User: The target is the glutamine amidotransferase type-1 domain of human CAD, a multifunctional protein of pyrimidine synthesis.

Its sequence is: RILALDCGLKYNQIRCLCQRGAEVTVVPWDHALDSQEYEGLFLSNGPGDPASYPSVVSTLSRVLSEPNPRPVFGICLGHQLLALAIGAKTYKMRYGNRGHNQPCLLVGSGRCFLTSQNHGFAVETDSLPADWAPLFTNANDGSNEGIVHNSLPFFSVQFHPEHQAGPSDMELLFDIFLETVKEATAG

The starting minibinder, 82 residues long, is: QYRYYARVLYLLLRGRLEIYYDEERVAELLDKIDEILEEEFGGEYPEERIEFMEDLGDYVWDKLENGEDITPEDLEEFYRNY

Predicted starting complex, target first:
Amino acid sequence: RILALDCGLKYNQIRCLCQRGAEVTVVPWDHALDSQEYEGLFLSNGPGDPASYPSVVSTLSRVLSEPNPRPVFGICLGHQLLALAIGAKTYKMRYGNRGHNQPCLLVGSGRCFLTSQNHGFAVETDSLPADWAPLFTNANDGSNEGIVHNSLPFFSVQFHPEHQAGPSDMELLFDIFLETVKEATAG
Amino acid sequence: QYRYYARVLYLLLRGRLEIYYDEERVAELLDKIDEILEEEFGGEYPEERIEFMEDLGDYVWDKLENGEDITPEDLEEFYRNY
């Protein structure tokens, strides 16, 4: 069971989860998460400055601090909210990254993925806590495009994996999230 | 400890292999990768495991993009020369 926090959720994100067998419950961004029964948390895209969602950030901080935290996957705004919840910073980009053929590098790798991007804010990589790592970077401007926790089941991407961009199918990130949920519930 | 980060890299590699190979071949290659990881790291997840997964991923990605076949023997050779 996946709880999807709706900050402006796109149908394709729900489709990607449901097509992979997830039972999705969509809740508004101001919903209380602490008392909800769910196996994984999905943080959707949405408009505007992530700093405009302080109650979401506060709630996420509590959820992430649970003794046996449930898996979390964030996209676009959800990625930025997750970053704020862990104490990292975001900044407003001068022009933003917008387009279907935005190259991303897996950090530490020379391999490039074509991604769909539409964002005006970015996570400041140098502000990440020591137990988090950058996962993806935009190859053109070096801006952060993903983060992952070293040991806990949290990751997020700035780009939109639900959009099919180029020959690489980034929808597999939804498979990674649901595999993570399956592993956490089995164990 | 880098247990989850290493898992994400592993699953990304699996996804890449699934683009090129059927389920049986992917399983064969993943079995060899699992054997290598157990031999080199046991059940531990040090930062060196992340570096290895990144380098293994680059090796696999480069071969597949060049239209080359990957066998369990290729993975063993990569490991022995690493």

Where does it sit?

Expert: The binder's first helix lies across a largely hydrophobic target surface that includes L106, V148, F155 and I176, bordered by N150 and the acidic E179 and E183. Its third helix meets the target loop from G108 to R111. All structures and binding outcomes here are computed, not measured.

User: Is binding worse or better with D to Q at position 62?

Expert: Worse, by prediction, so the starting design remains the baseline. Either residue, in the third helix, only grazes target R111. Losing a negative charge near that arginine may matter, and binder V8 also loses contact with target L135.

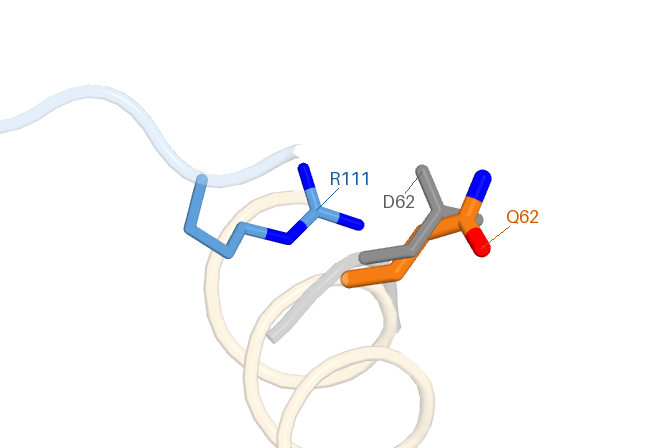
D to Q at position 62 beside target R111, with the old side chain gray, the new one orange and target residues blue. These views use one predicted model apiece and draw its polar contacts as dashes; only those that persist from model to model count as bonds in the text.

User: How should a mutant with Y to F at both positions 4 and 10 rank?

Expert: Far below the baseline in predicted binding. Binder Y4 normally nestles among target V148, S151 through F155, and T180, hydrogen bonding to T180, while binder Y10 has no consistent contact. The mutant cannot be placed reliably, and neither edit can be blamed alone.

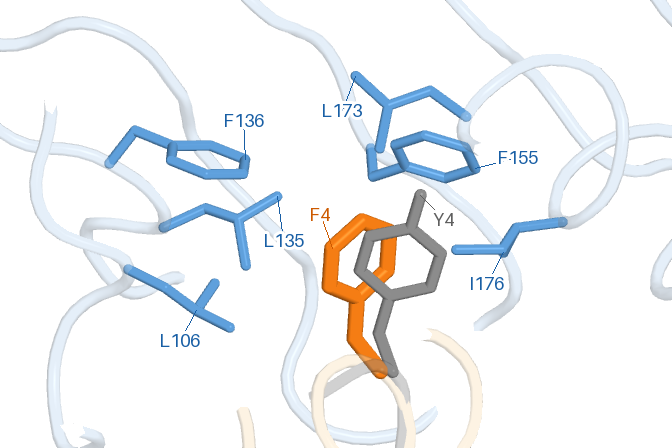
Y to F at position 4, with the old binder laid onto the new pose, near target L106, L135, F136, F155, L173 and I176.

User: Would E to L at position 54 be expected to raise or lower binding?

Expert: Raise it, most likely, and this becomes the baseline. In the third helix, E54 rests against target G108; leucine keeps that contact and reaches target L106, probably a better neighbor for a nonpolar side chain. Binder R14 also gains a salt bridge to target E179, though binder V8 leaves target L135.

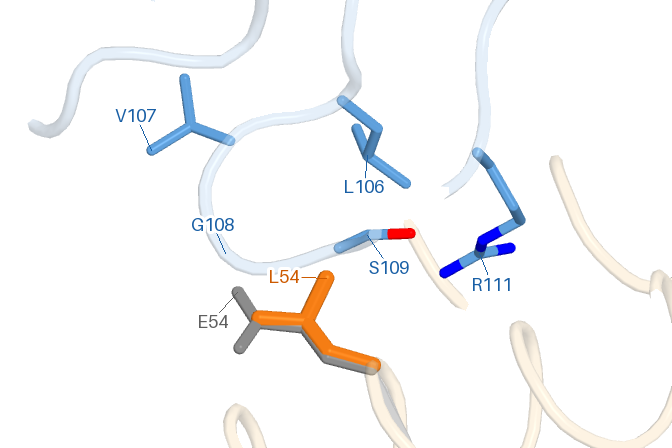
E to L at position 54, with target L106, V107, G108, S109 and R111.

User: Suppose someone swaps D to N at position 58 and W to E at position 61. Is that an upgrade?

Expert: No, more of a wash in the predictions, so neither is kept. Binder N58 retains the hydrogen bond to target G110's backbone but loses the one to S109 and the salt bridge to R111. Binder E61 touches target R111 but lacks tryptophan's contact with F113. Gains elsewhere, including a salt bridge from binder D62 to target R111, may compensate.

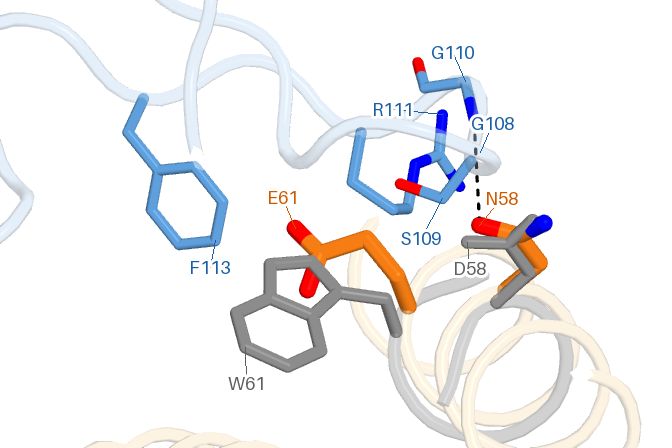
D to N at position 58 and W to E at position 61, with target G108 through R111 and F113.

User: Is binding worse or better with Y to Q at position 5 and R to D at position 16?

Expert: Better, as modelled, and both join the baseline. Binder Q5 gives up target A133 and L135 but keeps V148 and the backbone hydrogen bond to N150. Further along the first helix, R16 has no steady partner, whereas D16 forms a salt bridge with target R111. That pairing is a plausible cause, though this mutant doesn't separate the edits.

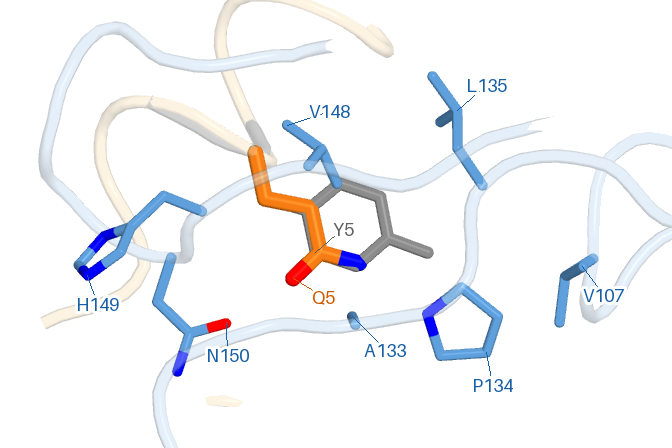
Y to Q at position 5, with target residues including A133, L135, V148 and N150.

User: Where does Y to F at position 4 rank on its own?

Expert: Below the baseline in predicted binding. Phenylalanine keeps the same packing partners and the backbone bond to target N150, but lacks the hydroxyl that bonds to target T180. That hydrogen bond therefore appears to contribute beyond the ring's packing.

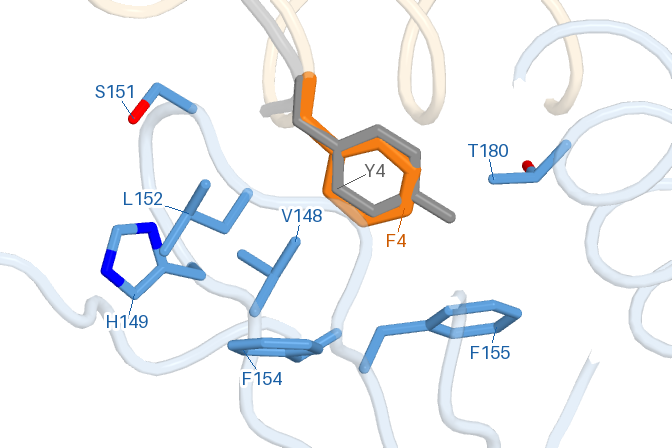
Y to F at position 4, with target residues including V148, L152, F155 and T180.

User: Would Q to H at position 5 raise or lower binding?

Expert: It is expected to raise it slightly, and H5 enters the baseline. Both residues lie against target V148 and make the backbone bond to N150, so the contacts don't explain the small gain.

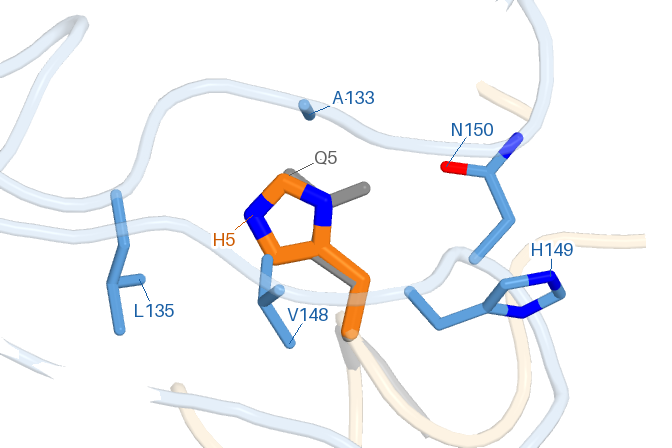
Q to H at position 5, with target A133, L135, V148, H149 and N150.

User: Would swapping R to S at position 3 be an upgrade?

Expert: No, a predicted wash, and R3 stays. Its backbone hydrogen bond to target N150 fades to a light touch with serine, and binder Y2 loses N150 too. New hydrogen bonds from binder D58 to target S109 and the R111 backbone may offset this.

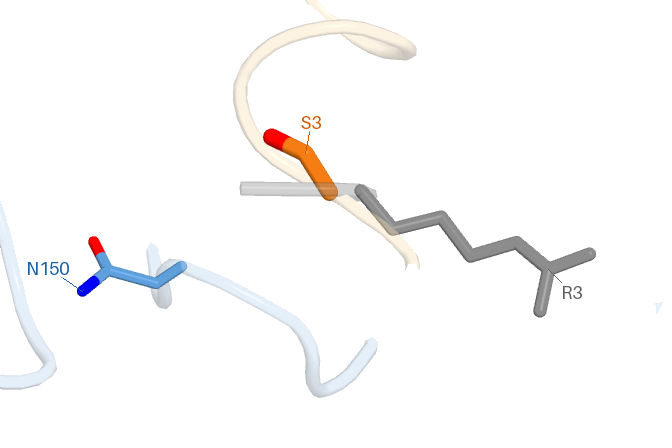
R to S at position 3, beside target N150.

User: Is binding worse or better with Y to K at position 4?

Expert: Far worse, by prediction. Lysine keeps the backbone bond to target N150 and touches S151 through P153, but loses V148, F154, F155 and T180. A flexible, charged chain seems a poor substitute for a ring in this mostly nonpolar pocket.

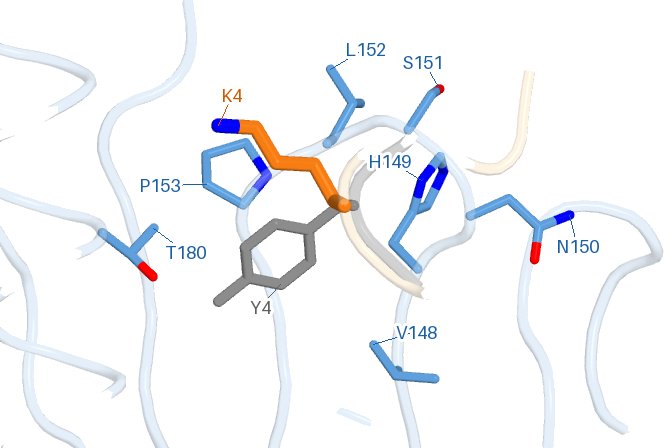
Y to K at position 4, with target V148 through P153 and T180.

User: How does a mutant with L to I at position 12 and W to L at position 61 rank?

Expert: Below the baseline, as computed. Binder L12 sits against target L106, F136 and I176, which isoleucine merely brushes, perhaps because it branches closer to the backbone. Binder L61 still touches target R111, as tryptophan does. Either edit could be responsible.

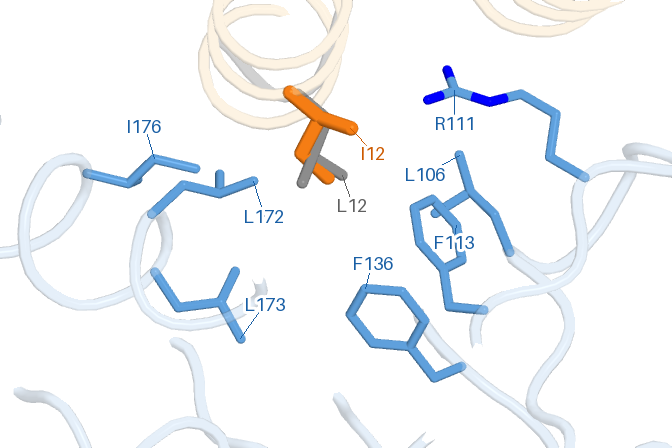
L to I at position 12, with target residues including L106, F136 and I176.

User: Would Y to W at position 4 be expected to raise or lower binding?

Expert: Lower it, most likely, and by a lot. No trustworthy placement emerges, so the new contacts are unknown. Tryptophan may be too bulky for tyrosine's pocket, and it lacks the hydroxyl that reaches target T180.

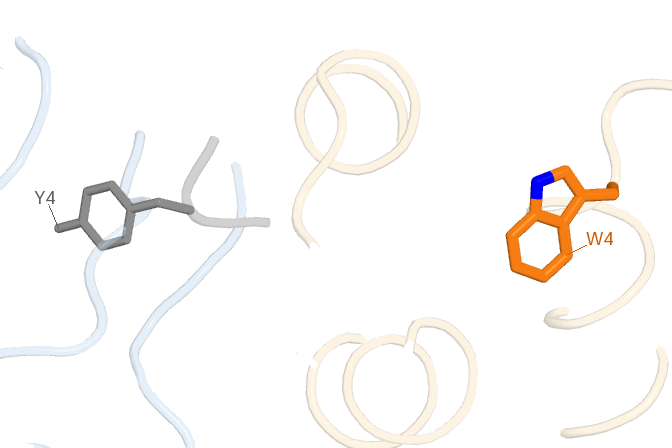
Y to W at position 4, with the old binder laid onto the new pose and no target residue close enough to draw.

User: Suppose the edit is W to Y at position 61. An upgrade?

Expert: No, a predicted downgrade. Both rings rest on target R111, so the contacts offer no clear explanation. Tryptophan's broader face may cover the arginine better.

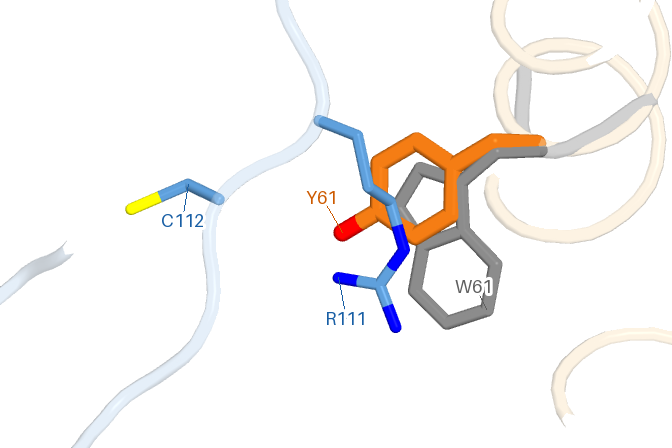
W to Y at position 61, with target R111 and C112.

User: Is binding worse or better with D to R at position 16?

Expert: Worse, as modelled. Restoring arginine trades the salt bridge with target R111 for one with target D169, apparently an unequal exchange. This isolates position 16 and supports a role for D16 in the earlier paired gain.

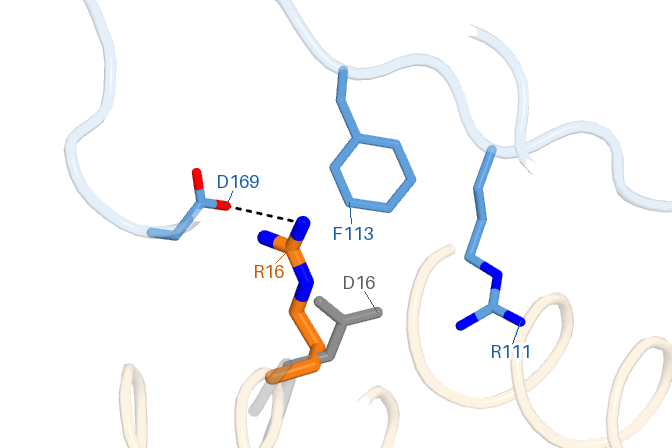
D to R at position 16, with target R111, F113 and D169.

User: How should W to V at position 61 rank?

Expert: Below the baseline in predicted binding. Valine still touches target R111, while binder R14 loses its salt bridge to target E179. A smaller surface could explain both this and tyrosine's result, though glutamate here, paired with N58, comes out level with an earlier baseline.

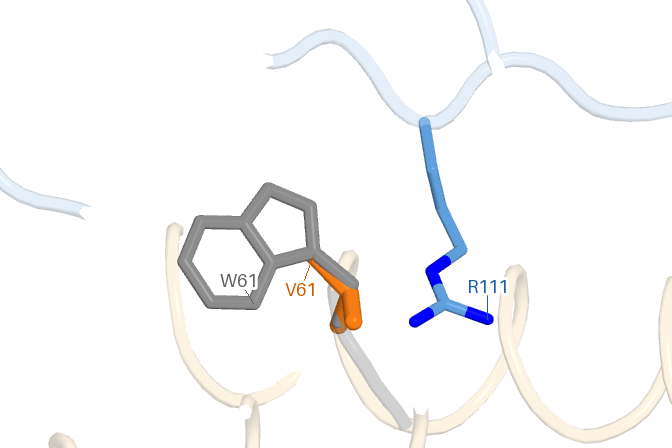
W to V at position 61, beside target R111.

User: Would Y to H at position 2 raise or lower binding?

Expert: It is expected to lower it sharply. Either residue touches target N150 from the binder's opening loop. Elsewhere, binder L54 shifts from target L106 to V107, and binder D58 loses its bond to target G110, but other contacts form. These shifts don't readily explain so large a drop.

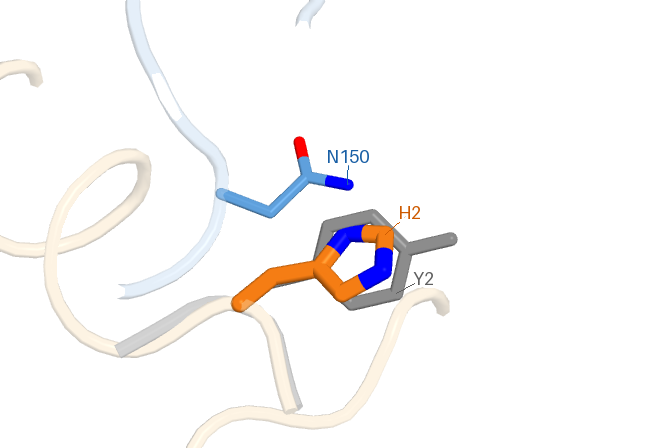
Y to H at position 2, beside target N150.

User: Would swapping R to N at position 3 be an upgrade?

Expert: No, a computed downgrade. Binder positions 3 and 5 both lose their backbone bonds to target N150, and binder Y2 loses its packing there, although binder Q1 gains a hydrogen bond to target S151. Serine at position 3 spares the bond from H5, which may be why it fares better.

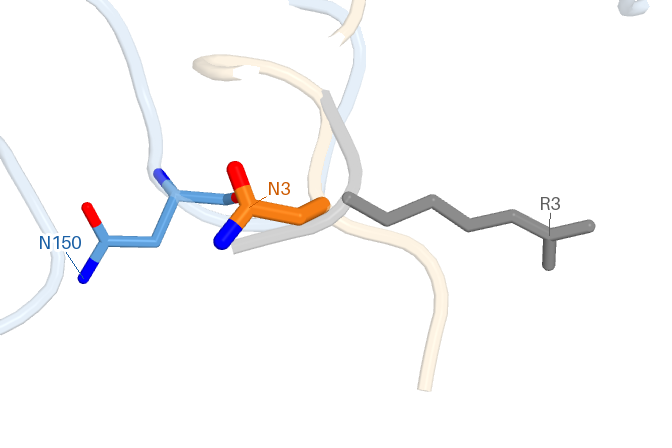
R to N at position 3, beside target N150.

User: Is binding worse or better with I to D at position 19?

Expert: Neither; predicted binding is about unchanged, and I19 stays. Isoleucine only skims target R111, while aspartate sits near the like-charged target D169. This peripheral position may be exposed enough for water to soften the repulsion.

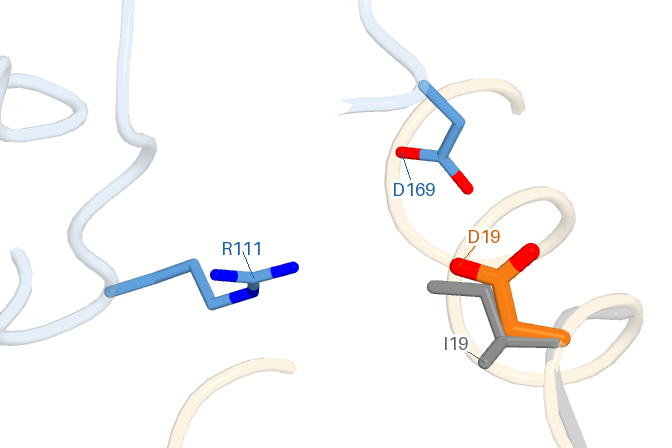
I to D at position 19, with target R111 and D169.

User: Which design ranks best overall?

Expert: The one carrying E to L at position 54, R to D at position 16 and Y to H at position 5. Its predicted binding is far better than the start's, with moderate confidence in the modelled interface.

Its sequence is: QYRYHARVLYLLLRGDLEIYYDEERVAELLDKIDEILEEEFGGEYPEERIEFMLDLGDYVWDKLENGEDITPEDLEEFYRNY

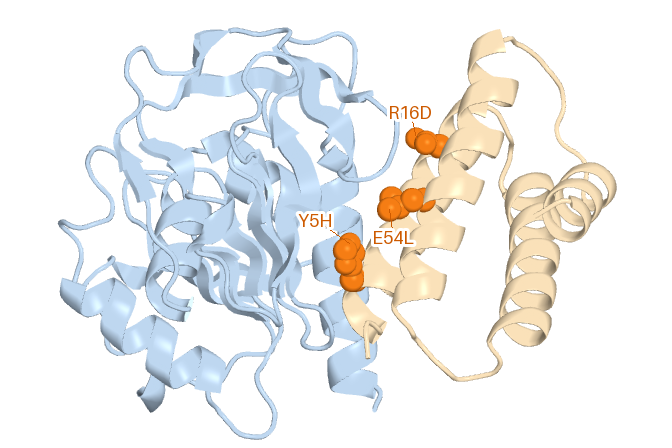
The whole final complex, with the target pale blue, the binder pale orange and side chains that differ from the start as orange spheres.

User: What does this target want from a binder?

Expert: The predictions favor tyrosine at binder position 4, its ring filling the pocket around target V148 and F155 and its hydroxyl bonding to T180. Beside it, they favor Y2, histidine slightly over glutamine at 5, and backbone hydrogen bonds to target N150.

Leucine suits binder position 54, and probably 12, both against target L106. Target R111 is best served by aspartate at binder position 16 and tryptophan at 61. Binder R7 and R14 pair with the target's acidic edge, and binder V8, L9 and L11 add nonpolar packing, though no mutant tests these.

The predictions disfavor phenylalanine and especially lysine or tryptophan at 4, histidine at 2, asparagine at 3, arginine at 16, tyrosine or valine at 61, and glutamine at 62.